# Designing a minibinder against SpoVG

The target is the bacterial putative septation protein SpoVG.

Target sequence: MEITKVIVRLVDMNKVRAVASVTFDEELVVHNMRIVEGDRGLFVAMPSRKLPNGEYRDVAHPINTEARERIQNAVLNEYEFVKAAARTKDGVGDKRVEEKKGGEDKIDFLDKEEGETAK

Starting binder sequence: NLKVEIYRAIVEKRIKILRSRIEELRKYMNEMERMLLGPLLNDPERFKSYLKSDPKNADKTFDFANQMYSFMSSLLKEIEKRAAQ

All structures and binding effects here are computed estimates, which only experiments could confirm.

## Helix 2 and its neighbours

What happens when M32E puts an acid in place of a methionine on the binder's helix 2?

Result: The mutation is predicted to improve binding. M32 rests against target M13, N14 and V16, whereas glutamate hydrogen-bonds to the backbone of target N14, K15 and V16. Its carboxylate probably suits the backbone NH groups there. This variant becomes the template, the design on which further mutations are made.

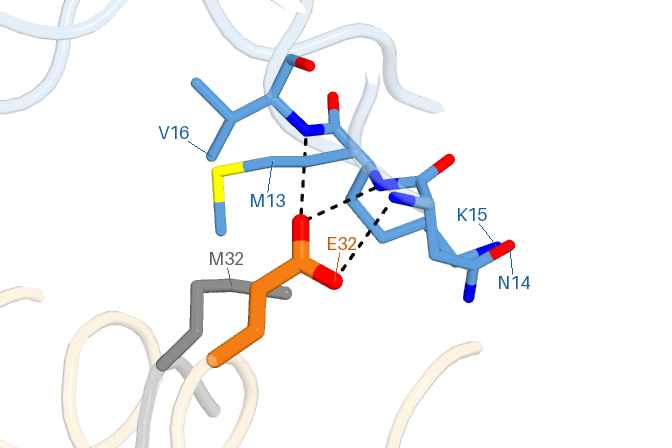
M32E beside target M13, N14, K15 and V16, with the old side chain gray, the new one orange and the target's residues blue. The close-ups each come from a single predicted structure, whose polar contacts are dashed; the text follows the consensus of the predictions, so the two can differ.

How does the template respond to R34A + Y50M + M68F?

Result: Together they are predicted to impair binding. Binder position 50 loses its hydrogen bond to the backbone of target P62, since methionine has no hydroxyl. F68 adds contact with target R68, and A34, like the arginine before it, only grazes target Y56. No single mutation can be blamed, and the template stays.

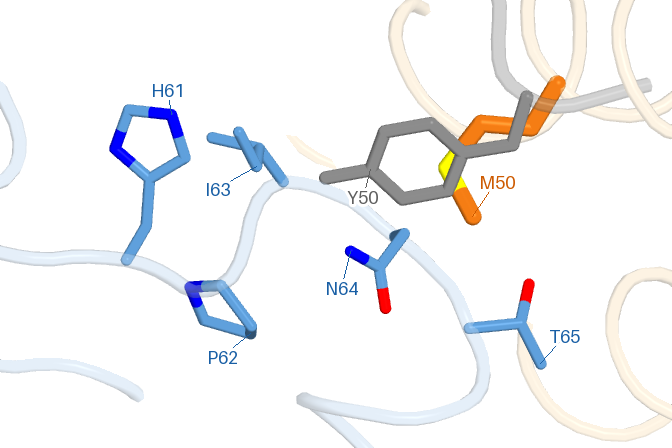
Y50M beside target H61, P62, I63, N64 and T65.

What does E32D do, keeping the charge on a side chain one carbon shorter?

Result: It is predicted to destabilize the complex. D32 merely brushes target M13 and makes none of glutamate's backbone hydrogen bonds. An acid here apparently needs enough reach, so the template keeps E32.

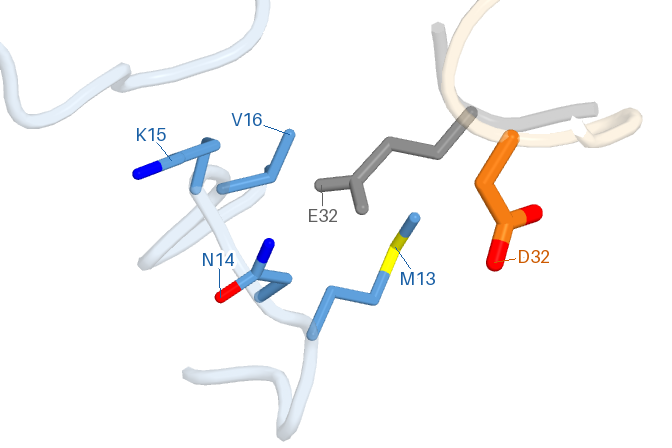
E32D beside target M13, N14, K15 and V16.

What about E32M + P44N, which restores methionine and replaces a proline in helix 2?

Result: This pair is predicted to stabilize the complex, and it becomes the template. The contacts do not explain why: M32 gives up the backbone hydrogen bonds, and neither residue at binder position 44 touches the target consistently. Yet only P44N separates this variant from the starting design, which it also surpasses. Proline strains helices, so its removal may let helix 2 settle more favorably.

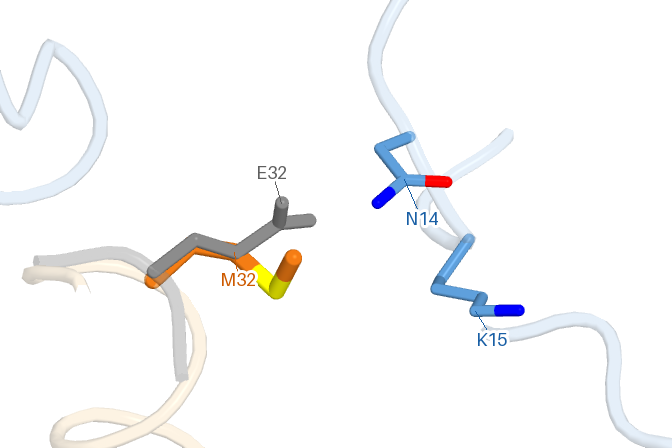
E32M near target N14 and K15, with the old binder superimposed on the new pose.

Where does P39N + R46Y + Y50N, all on helix 2, take the design?

Result: The combination is predicted to impair binding and is set aside. N39 gains hydrogen bonds to target D58 and the backbone of target M46. However, Y46 offers target D58 a hydrogen bond in place of a salt bridge, and N50 loses tyrosine's bonds to the backbone of target P62 and I63. The losses may outweigh the gains.

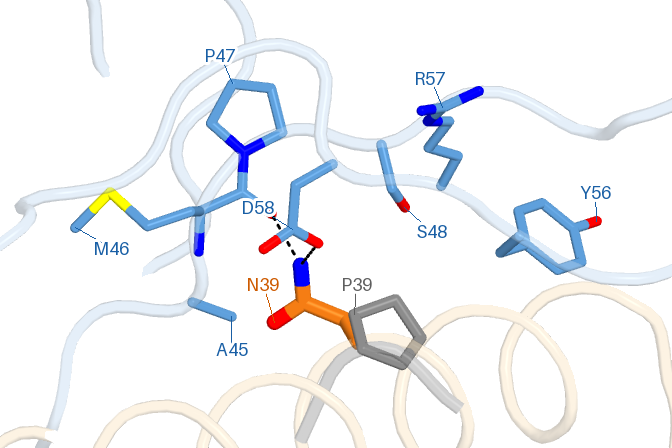
P39N among target M46, S48, Y56 and D58.

## Helix 3 and the salt bridges of helix 2

How does M68F, on helix 3, behave on its own?

Result: It is predicted to destabilize the complex severely, so M68 stays. The methionine makes only glancing contact with target F43 and R68. The variant cannot be placed reliably on the target, leaving no new contacts to explain the effect.

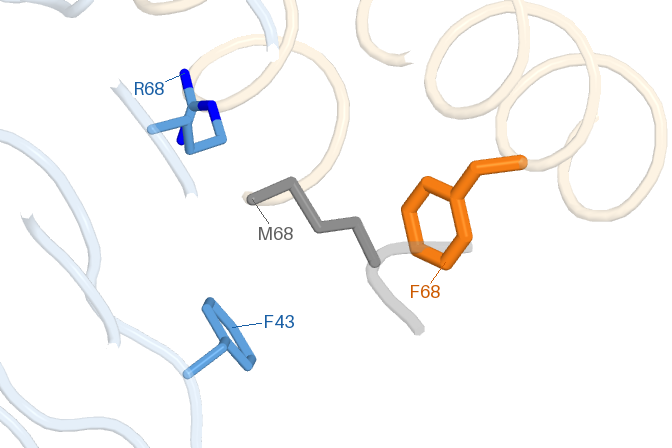
M68F near target F43 and R68, with the variant overlaid on the template's pose.

What follows from R46D + N57Y, a charge reversal paired with a larger loop residue?

Result: These mutations are predicted to impair binding greatly and are dropped. In the template, R46 forms a salt bridge with target D58 and a hydrogen bond with target H61, while N57 lies against target T65. An aspartate might repel target D58, but the variant's binding geometry is too uncertain to tell.

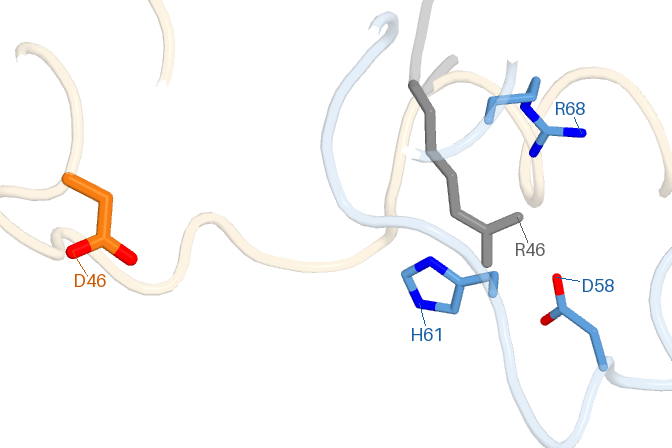
R46D near target D58, H61 and R68, overlaid on the template's pose.

And if D43E + Q67F lengthens an acid and adds an aromatic ring?

Result: The pair is predicted to destabilize the complex strongly, and the template stands. D43 pairs with target R68, and Q67 hydrogen-bonds to the backbone of target R40 and L42. A phenylalanine side chain cannot make those bonds, but without a dependable model of this complex, the cause remains open.

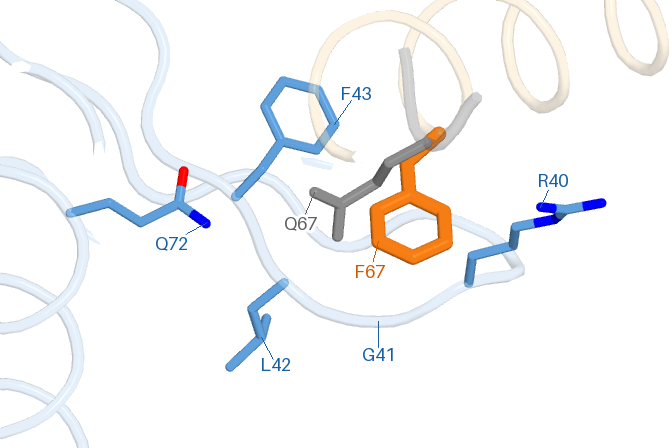
Q67F near target R40, G41, L42, F43 and Q72, overlaid on the template's pose.

What comes of R26P + E31K + Q67G, one mutation in each helix?

Result: This set is predicted to impair binding sharply and is not kept. The binder loses the salt bridges from R26 to target E55 and from E31 to target K50, along with the hydrogen bonds of Q67. Proline and glycine also tend to weaken helices, which may add to the cost.

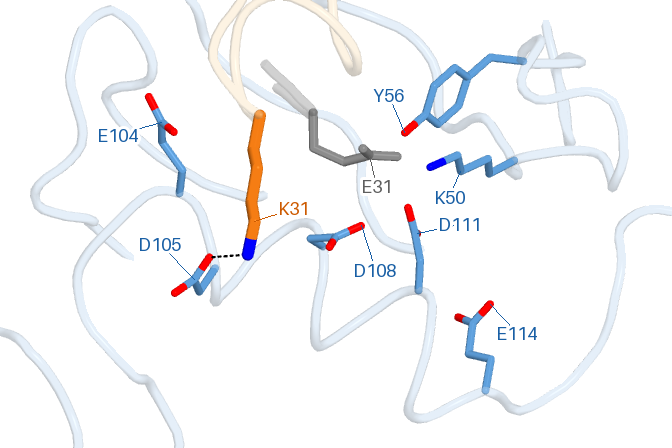
E31K with target K50, Y56, E104 and nearby acidic residues.

How do Y50N + Q67L + M68Y work together?

Result: They are predicted to improve binding, and all three enter the template. L67 trades glutamine's hydrogen bonds for packing against target R40, G41 and F43. Y68 lies against target F43 and hydrogen-bonds to target R68 and Q72, while N50 retains a bond to the backbone of target I63.

Tyrosine's hydroxyl may supply what phenylalanine lacked at binder position 68, although the accompanying mutations prevent a clean comparison. Y50N has now appeared in both a losing and a winning variant, so its own effect is unknown.

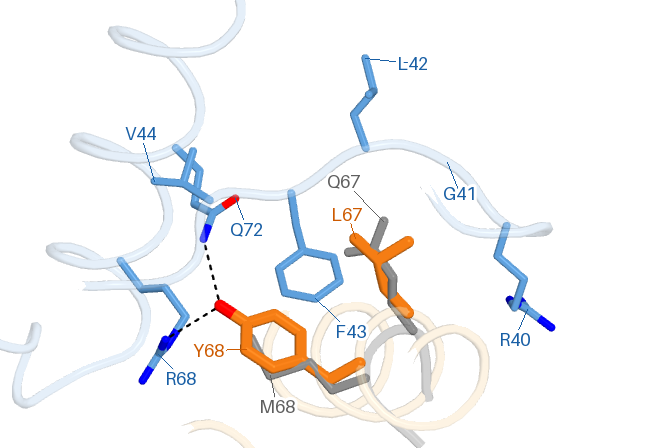
Q67L and M68Y beside target R40, G41, F43, R68 and Q72.

## Around target R68

What is the effect of E31D + L36R + R46Q?

Result: The trio is predicted to destabilize the complex markedly, leaving the template as it is. D31 preserves glutamate's contacts, and R36 exchanges packing with target V36 for a bond to the backbone of target N14. Q46 hydrogen-bonds to target H61, P62 and R68 but loses the salt bridge to target D58. Binder Y68 also loses its bond to target Q72. New hydrogen bonds, it seems, need not compensate for those displaced or for a lost charge pair.

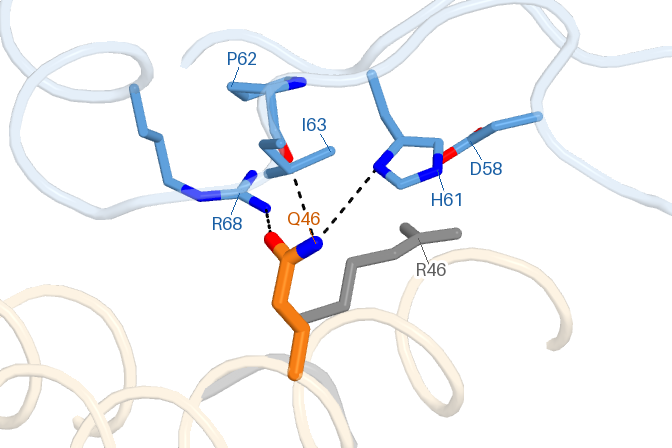
R46Q among target D58, H61, P62, I63 and R68.

Suppose D43Y + F64L + S70G adds one ring and removes another: what then?

Result: The mutations are predicted to impair binding severely, and none is retained. Y43 touches target M46 and R68 but cannot keep aspartate's salt bridge. Where F64 spans target T65, R68, E69 and Q72, leucine reaches only R68, and G70 loses contact with target R40. Thinner packing along helix 3 plausibly contributes.

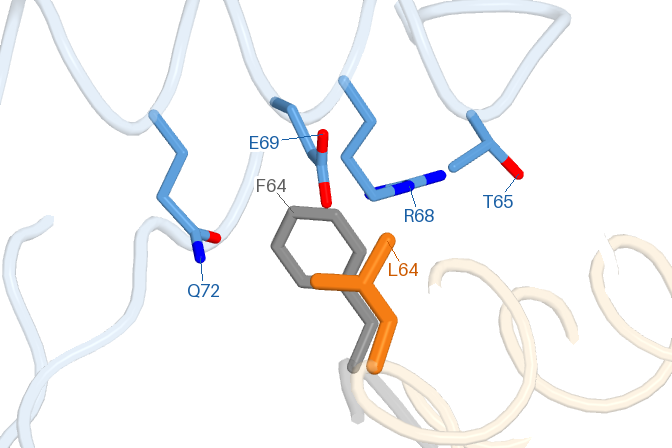
F64L beside target T65, R68, E69 and Q72.

What does F47Q, an aromatic-to-polar swap, do by itself?

Result: It is predicted to destabilize the complex, so F47 remains. The ring lies against target R68, whereas glutamine finds no lasting partner on the target. Arginine's hydrocarbon stem and flat tip offer a packing surface, which a nonpolar neighbour probably uses better.

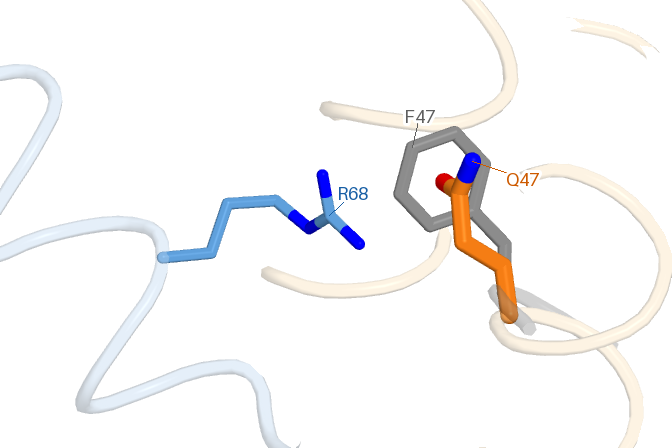
F47Q beside target R68.

And F47L, an aliphatic side chain in the same place?

Result: Binding is predicted to stay about the same. Leucine maintains the contact with target R68, suggesting that nonpolar packing matters more here than aromaticity. The template keeps F47.

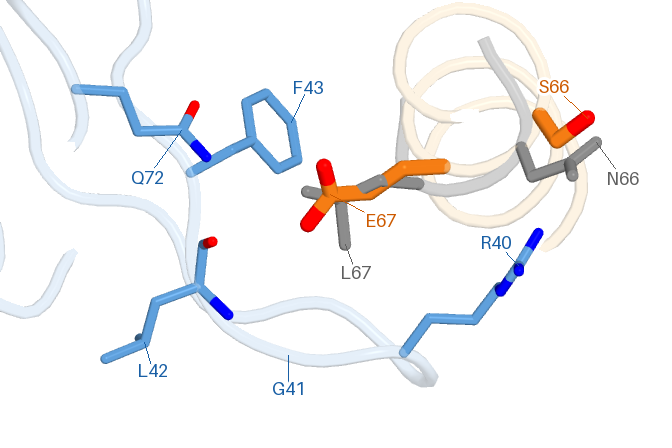
F47L beside target R68.

## Along helix 3, near target R40 and K15

How does the binder fare with M32L + N66S + L67E?

Result: This combination is predicted to impair binding and is not adopted. L32 keeps methionine's contacts with target N14 and V16, and binder position 66 still only skims target R40. E67 holds on to target F43 but loses leucine's packing with target R40 and G41, and the bond from Y68 to target Q72 disappears. That makes L67E the likeliest cause, though it is not isolated.

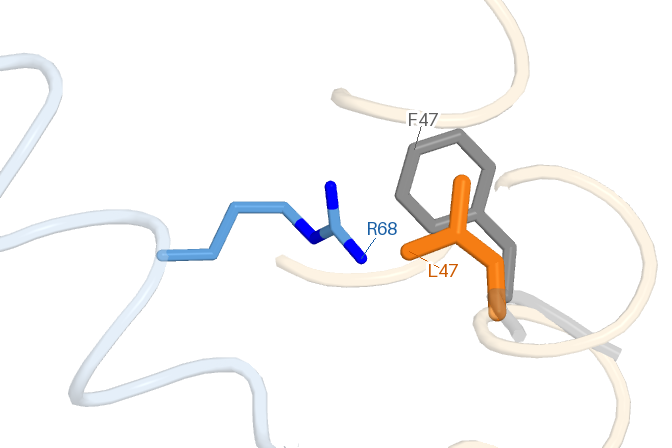
L67E and N66S near target R40, G41, L42, F43 and Q72.

What should we expect from R34I + S70H + L75E?

Result: The three are predicted to destabilize the complex, and the template is unchanged. Their own contacts do not account for this: I34 still meets target Y56, H70 adds a hydrogen bond to target R40, and E75 replaces packing on target K15 with a salt bridge. Losses elsewhere may matter, including the bond from the backbone of binder M35 to target S48.

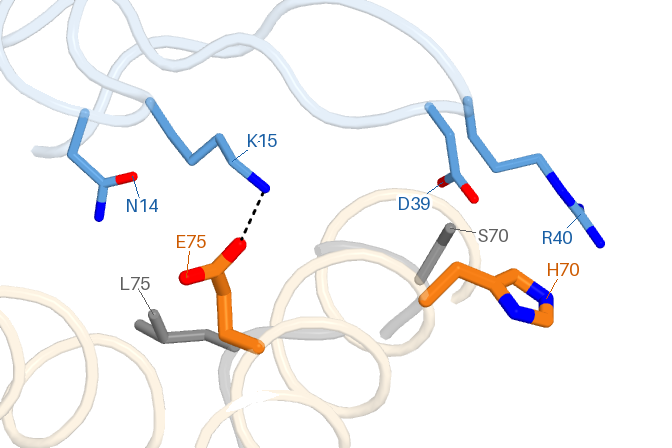
S70H and L75E near target N14, K15, D39 and R40.

What happens with T61A + L67E, both on helix 3?

Result: The pair is predicted to impair binding greatly and is discarded. A61 touches target T65 but lacks threonine's hydrogen bond to it. E67 again loses packing with target R40 and G41, and binder F64 and Y68 lose their contacts with target Q72. The drop exceeds that of the other L67E variant, hinting that the T61 hydroxyl matters.

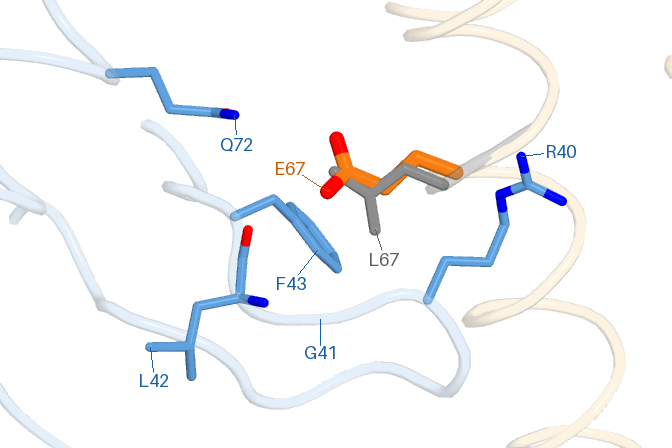
L67E beside target R40, G41, L42, F43 and Q72.

## The whole interface

The best design carries P44N + Y50N + Q67L + M68Y. Together these are predicted to improve binding greatly over the start, and the interface is modelled with confidence.

Final binder sequence: NLKVEIYRAIVEKRIKILRSRIEELRKYMNEMERMLLGPLLNDNERFKSNLKSDPKNADKTFDFANLYYSFMSSLLKEIEKRAAQ

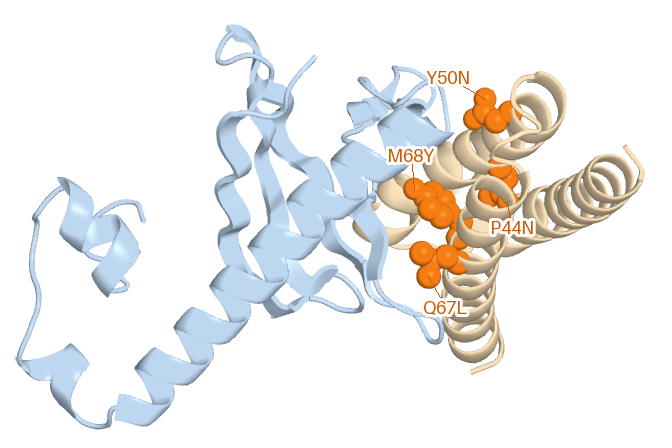
The final complex, with the target pale blue, the binder pale orange and the side chains that differ from the start as orange spheres.

On helix 3, the predictions favor nonpolar and aromatic side chains around target F43, supplied by L67, Y68 and F71, with Y68 also hydrogen-bonding to target R68 and Q72. They also favor keeping the broad ring of F64 and the hydroxyl of T61 near target T65.

On helix 2, they favor phenylalanine or leucine at position 47, asparagine over proline at 44, and complementary charges: E31 for target K50, D43 for target R68, and R46 for target D58. Position 32 accommodates methionine or glutamate. Support for the charge pairs and most helix 3 preferences comes from combined mutations, so their individual weights are uncertain.

The predictions argue against aspartate at binder position 32, glutamine at 47 and phenylalanine at 68, and less directly against glutamate at 67. They also tend to disfavor giving up an existing salt bridge to gain new hydrogen bonds.